# Fitting a nanobody to a charged helical surface

A surface that mixes carboxylates with leucines poses a chemical problem: a binder has to cover the nonpolar side chains without leaving the neighboring charges stripped of water and unpaired. The target here, a DUF465 domain-containing protein from Gammaproteobacteria, presented such a site along its helices and a connecting loop.

Target sequence: MLSTEQSEAFMLGEDHSLLKEFPEYKDTIAKLINVDDAFAKDTKHYNTLDKEIRELELQDSPIGDESMHQLKHDRAELKNALHHRLIAGN

Starting nanobody: EVQLLESGGGLVQPGGSLRLSCAASGFIDDLLLMYWVRQAPGKGPEWVSTIILFSGNTSYADSVKGRFTISRDNSKNTLYLQMNSLRAEDTAVYYCAKDPFFRGQLDPEYRGQGTLVTVSS

The two are predicted to dock like this:
Amino acid sequence: MLSTEQSEAFMLGEDHSLLKEFPEYKDTIAKLINVDDAFAKDTKHYNTLDKEIRELELQDSPIGDESMHQLKHDRAELKNALHHRLIAGN
Amino acid sequence: EVQLLESGGGLVQPGGSLRLSCAASGFIDDLLLMYWVRQAPGKGPEWVSTIILFSGNTSYADSVKGRFTISRDNSKNTLYLQMNSLRAEDTAVYYCAKDPFFRGQLDPEYRGQGTLVTVSS
């Protein structure tokens, strides 16, 4: 049977970019992912976008500079929205 | 899981046009980024275009800028690549993908089966 510890390990897998950005909110992130569907969706989007940007940078970025700027801009907007949600503690 | 299906390829003369389609089905609400990537015979994959579905922002490789246009029909969950002023060097298999280069390859889990475009006299 899945335990609370297994749920936390799953969230800490390869999709943990939000946790790395806001480690002081570890417990709040874990709770909101389980009870707030909008927060969980936006966290998945942020982690996915951050992973894609990091992977593109590691592969000598195969896309143009304007494309990378647009990706980084969208990542920053997601991060700011998620940060406000974490501060509110919801 | 998202399933992707490309179509619209074929044989066309230099200077001609084609429109490629990519139908997305399954858990499409999880899609953030979509790419067109092409692979010419004997070459590695080459990025063609990106669309950021969240913001609608688009971008293109220099080799296709001004000739190709990526677009989306929100009502049909379909991605398009309009290709104008085609050249012989555009000959390739074209893929729509949600991850352009995993481990230096087009990972089948993240792309469709591809559609062949041949530009030849």

All structures and outcomes were computed, and none was confirmed by experiment. Residues are numbered sequentially along each chain, not by an antibody scheme. Each step was built on and compared with the best design so far, called the reference.

## CDR2 and the helix around target Ser67

Step 1 changed asparagine 57 to serine and serine 59 to tyrosine, both in the binder's CDR2 loop. The variant's predicted affinity was lower than that of the starting design. Asn57 had rested against target Gln70, while Ser59 had packed against target Ser67 and hydrogen-bonded to it. The variant could not be placed reliably, so its contacts were unknown, and neither mutation could be blamed alone.

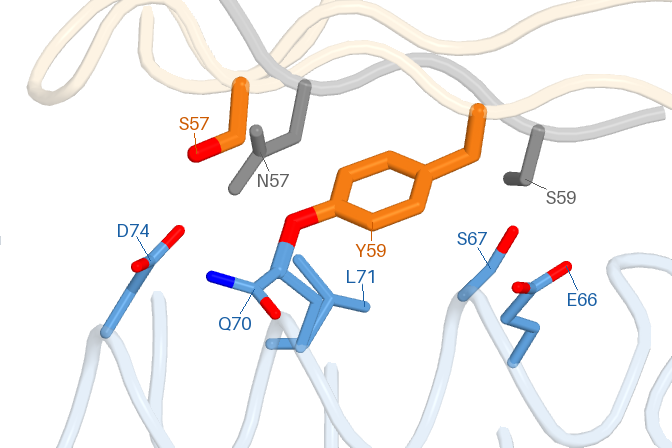
Asparagine 57 to serine and serine 59 to tyrosine near target Ser67 and Gln70, with old side chains gray, new ones orange and target residues blue. The close-ups each come from a single predicted structure, whose polar contacts are dashed; only those that persist from model to model count as bonds in the text.

Step 2 combined aspartate 29 to serine, in CDR1, with serine 59 to tyrosine. In the prediction, the pair disfavored complex formation. Asp29 had only grazed target His45, and again no dependable pose emerged. The shared tyrosine suggested that a bulky ring fitted poorly beside target Ser67, although it was never tested alone.

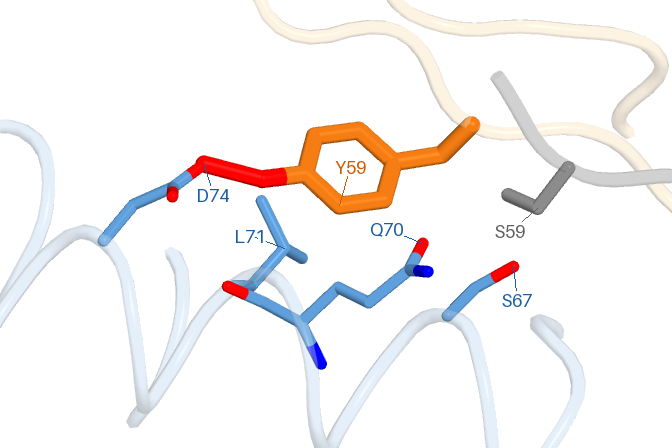
Serine 59 to tyrosine, with target Ser67, Gln70, Leu71 and Asp74.

## The patch around target His45 and Leu49

Step 3, leucine 32 to proline in CDR1, made predicted binding stronger. The leucine had lain against target His45, Thr48 and Leu49; the proline kept the latter two and reached Glu52 in place of His45. Binder Asp30 also gained packing against target Lys44, and binder Phe54 against target His45. Proline is compact and restricts the backbone, so it may have settled the loop and let its neighbors approach. This variant became the reference.

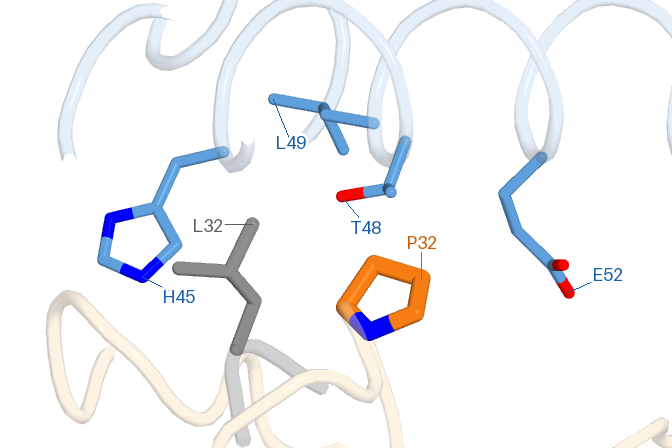
Leucine 32 to proline, with target His45, Thr48, Leu49 and Glu52.

Step 4 changed threonine 50 to lysine and phenylalanine 54 to leucine, both in CDR2. Computed affinity fell far below that of the reference. Thr50 had made only glancing contact with target Ser67, whereas Phe54 had covered target His45, Leu49 and Leu78. The variant had no trustworthy pose. Crowding in a long, charged side chain and removing an aromatic ring were both plausible costs.

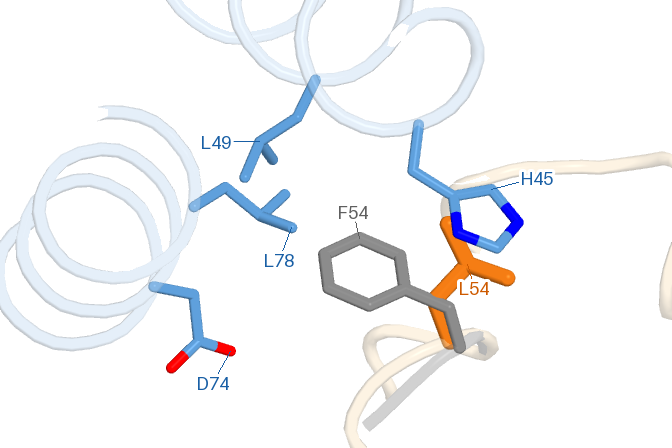
Phenylalanine 54 to leucine, laid onto the reference pose beside target His45, Leu49 and Leu78.

## The CDR3 edge at target Gln59

Step 5, phenylalanine 102 to tyrosine in CDR3, left modelled complex formation essentially unaffected. Both rings merely brushed target Gln59, so the added hydroxyl apparently found nothing useful to do. The reference kept Phe102.

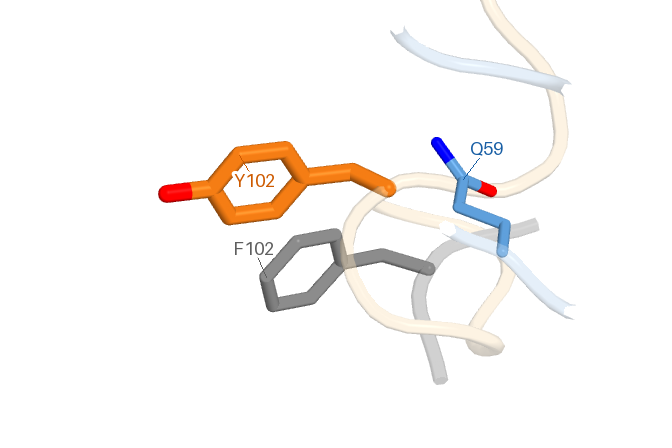
Phenylalanine 102 to tyrosine, with target Gln59.

## Target Asp74 and the nearby leucines

Step 6 paired phenylalanine 54 to leucine with asparagine 57 to serine, which made predicted binding weaker. In the reference, Phe54 lay across target His45, Leu49 and Leu78, and Asn57 touched target Gln70 while hydrogen-bonding to Asp74. The smaller replacements may have fallen short of these partners, but the modelled complex was too uncertain to show it or to separate their effects.

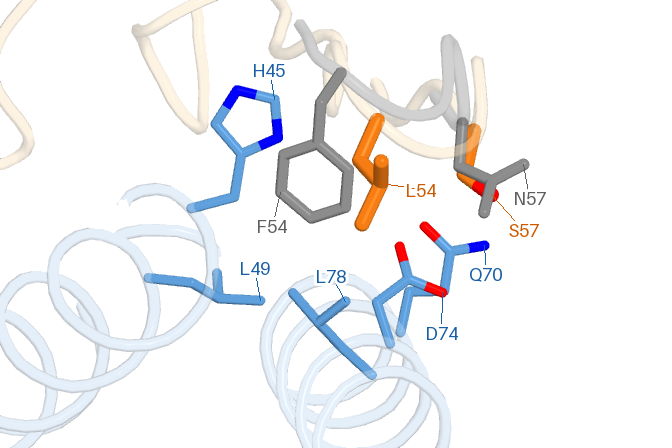
Phenylalanine 54 to leucine and asparagine 57 to serine, with target His45, Leu49, Gln70, Asp74 and Leu78.

Step 7 changed serine 55 to asparagine in CDR2, and the expected affinity was higher than that of the reference. Both side chains hydrogen-bonded to target Asp74. Elsewhere, packing was lost between binder Ile52 and target Gln70, and between binder Phe101 and target Pro62. The amide may have met the carboxylate with better geometry, but the contacts did not explain the gain. Asn55 was carried forward with Pro32.

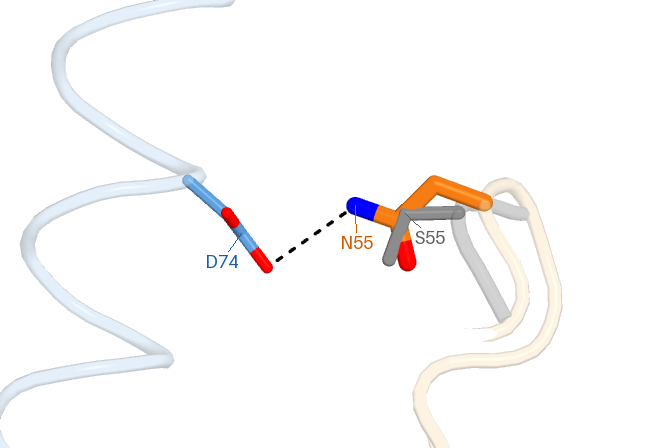
Serine 55 to asparagine, with target Asp74.

Step 8 introduced leucine 33 to aspartate in CDR1 and phenylalanine 54 to proline in CDR2. Together they were predicted to disfavor complex formation strongly. Leu33 had packed against target Glu52 and Leu71, so an aspartate there probably set a negative charge beside both an acid and a nonpolar group. Proline also removed the ring that had covered target His45, Leu49 and Leu78. With no reliable pose, either explanation remained an inference.

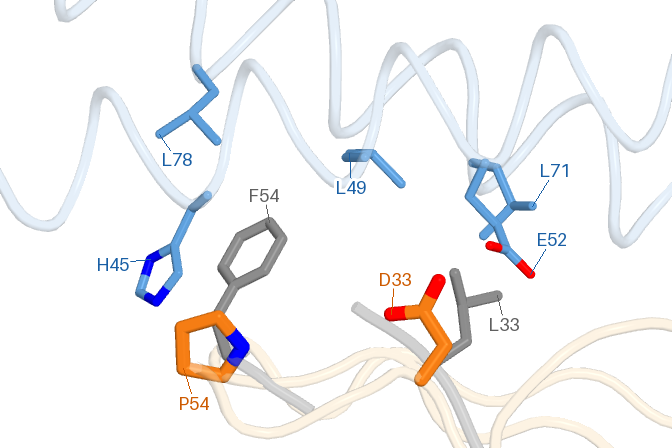
Leucine 33 to aspartate and phenylalanine 54 to proline, overlaid on the reference pose with target His45, Leu49, Glu52, Leu71 and Leu78.

## Polar partners at target Glu52, Glu55 and Ser67

Step 9, aspartate 99 to asparagine in CDR3, made no appreciable difference to predicted binding. Asp99 had sat close to the like charge of target Glu52. The neutral amide scarcely touched that glutamate, and binder Phe101 regained its packing against target Pro62. Relieving the repulsion seemed insufficient by itself, and the mutation was not kept.

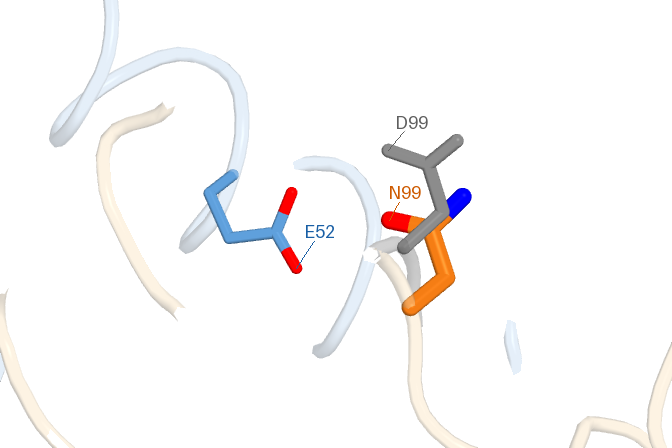
Aspartate 99 to asparagine, with target Glu52.

Step 10 changed tyrosine 35 to arginine in CDR1. The variant's modelled affinity was much lower than that of the reference. Tyr35 had donated a hydrogen bond to target Glu52. Arginine could in principle pair with that acid, yet no convincing complex emerged. The position probably needed the shape of a rigid ring holding a hydroxyl in place, which a flexible cation could not supply.

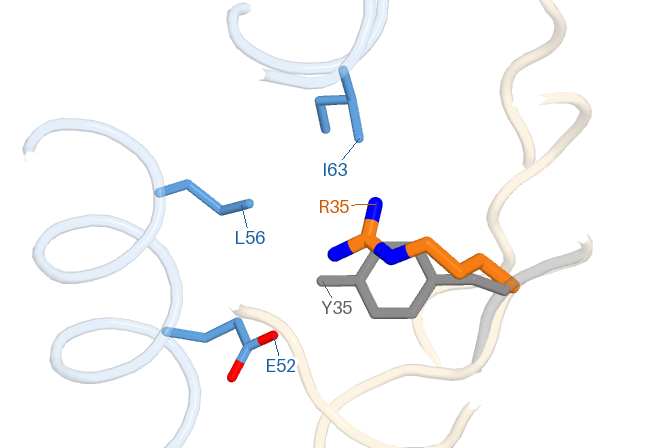
Tyrosine 35 to arginine, laid onto the reference pose with target Glu52, Leu56 and Ile63.

Step 11 combined serine 59 to lysine with phenylalanine 102 to leucine, and the pair heavily disfavored complex formation in the prediction. Ser59 had fitted against target Ser67 with a hydrogen bond, and Phe102 by then made a backbone hydrogen bond with target Gln59. The variant's placement was uncertain. Backbone bonds can often survive a side-chain swap, so suspicion fell on the long lysine, though this step did not isolate it.

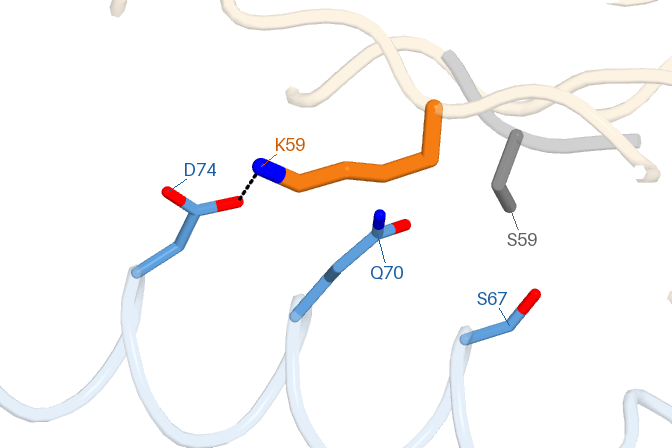
Serine 59 to lysine, with target Ser67, Gln70 and Asp74.

Step 12 changed aspartate 99 to lysine and phenylalanine 101 to proline, both in CDR3, and made computed binding stronger. Lys99 replaced the repulsion from target Glu52 with salt bridges to Glu52 and Glu55. Phe101 had skimmed target Gln59; Pro101 lightly touched both Gln59 and Pro62, and binder Pro100 gained packing against that target proline. Since neutralizing position 99 had done little, the gain may have come from the new attraction, a reshaped loop, or both. Both mutations entered the reference.

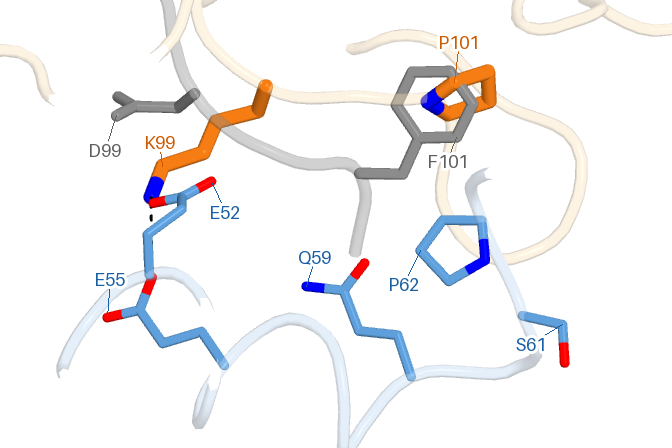
Aspartate 99 to lysine and phenylalanine 101 to proline, with target Glu52, Glu55, Gln59 and Pro62.

Step 13 changed serine 59 to aspartate. Predicted affinity was far lower than that of the reference. Like serine, the aspartate packed against target Ser67 and hydrogen-bonded to it, so the contacts alone did not account for the loss. A carboxylate is costly to remove from water, and nearby target Glu66 may have repelled it.

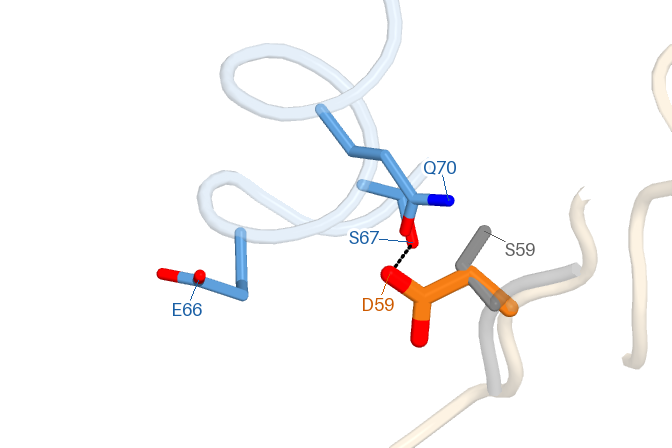
Serine 59 to aspartate, with target Glu66, Ser67 and Gln70.

## Packing against target Leu49 and Leu71

Step 14 paired phenylalanine 54 to tyrosine with serine 59 to glycine. The combination was computed to disfavor complex formation. Tyr54 retained the ring's contacts with target His45 and Leu78 but lost Leu49, while Gly59 gave up the hydrogen bond to target Ser67 and hardly reached it. A like-charge approach between binder Asp62 and target Glu66 also disappeared, apparently without compensating. Either mutation could have caused the decline.

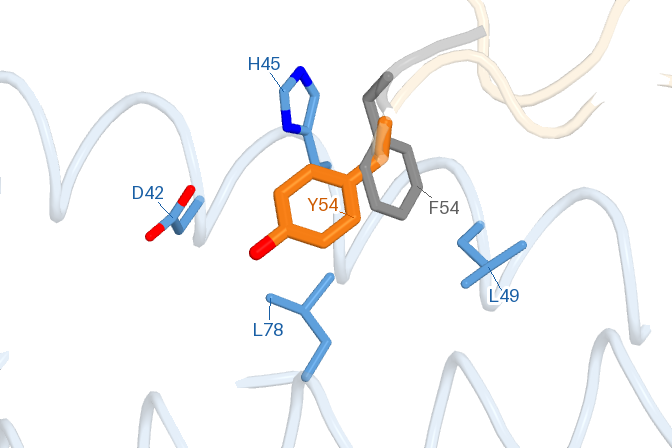
Phenylalanine 54 to tyrosine, with target Asp42, His45, Leu49 and Leu78.

Step 15, leucine 33 to histidine, made predicted binding much weaker. The leucine had nestled against target Glu52 and Leu71, and the histidine variant could not be positioned with any certainty. This single mutation supported what step 8 had only suggested: the position seemed to need an aliphatic side chain and to tolerate polar ones poorly.

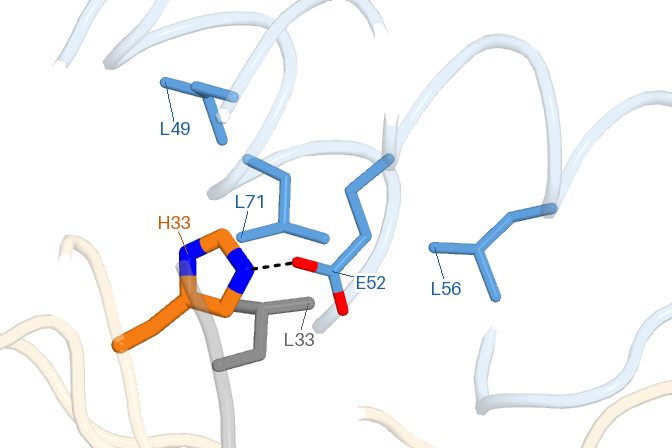
Leucine 33 to histidine, with target Leu49, Glu52, Leu56 and Leu71.

## CDR2 and CDR3 opposite target Asp74 and Glu55

Step 16 changed asparagine 57 to arginine and proline 101 to histidine. The variant's predicted affinity was higher than that of the reference. Where Asn57 had hydrogen-bonded to target Asp74, Arg57 formed a salt bridge and packed along both Asp74 and Gln70. His101 replaced the proline's light contacts with a hydrogen bond to target Glu55 and packing against Glu55 and Gln59.

The surroundings shifted too. Binder Tyr35, Pro100 and Phe102 gained packing against target Leu56, Glu55 and Pro62, respectively, while binder Lys99 lost both salt bridges and Pro100 left target Pro62. The new interactions apparently outweighed the lost ones, though neither mutation could be credited alone. Both were kept.

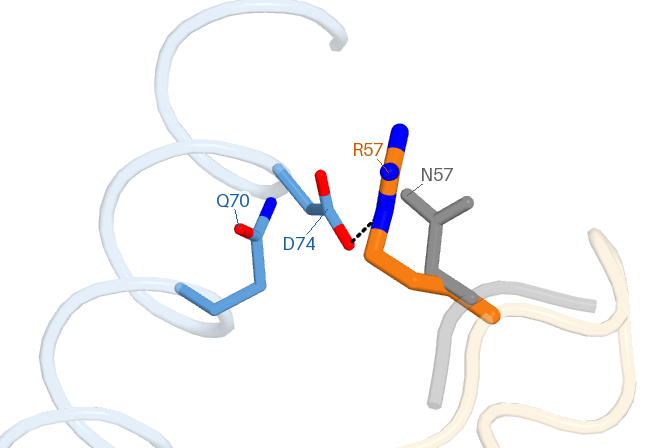
Asparagine 57 to arginine, with target Gln70 and Asp74.

## The whole interface

The step 16 variant was the best overall, with a confidently modelled interface and predicted binding far better than at the start. It differed from the starting nanobody by Pro32, Asn55, Arg57, Lys99 and His101.

Final sequence: EVQLLESGGGLVQPGGSLRLSCAASGFIDDLPLMYWVRQAPGKGPEWVSTIILFNGRTSYADSVKGRFTISRDNSKNTLYLQMNSLRAEDTAVYYCAKKPHFRGQLDPEYRGQGTLVTVSS

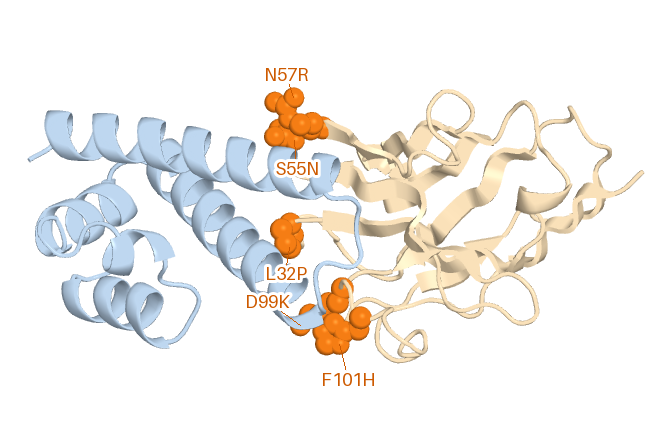
The final complex, with the target pale blue, the binder pale orange and side chains that differ from the start as orange spheres.

The predictions favored a binder that covered the target's leucines with nonpolar side chains: aliphatic Leu33 on target Leu71, and aromatic Phe54 across target His45, Leu49 and Leu78. Binder Tyr35 combined packing against target Leu56 and Ile63 with a hydrogen bond to Glu52. Framework Trp47 lay on target Ile63, Gly64 and Ser67, and framework Lys65 paired with target Glu66, although neither was varied.

Around this core, proline at binder position 32 and asparagine at 55 were each favored individually. Arginine at 57 and histidine at 101 were favored together, offering a positive charge to target Asp74 and a hydrogen bond to target Glu55. The case for lysine at 99 was less certain, since it arrived in a pair and its salt bridges did not persist. Position 59 did best with the small, neutral hydroxyl of serine.

The predictions argued most directly against histidine at binder position 33, arginine at 35 and aspartate at 59. Every variant that replaced Phe54 also fared worse, though always with a second mutation. Overall, they favored giving the target's acids polar or cationic partners while leaving the close fit of binder Leu33, Tyr35, Phe54 and Ser59 intact.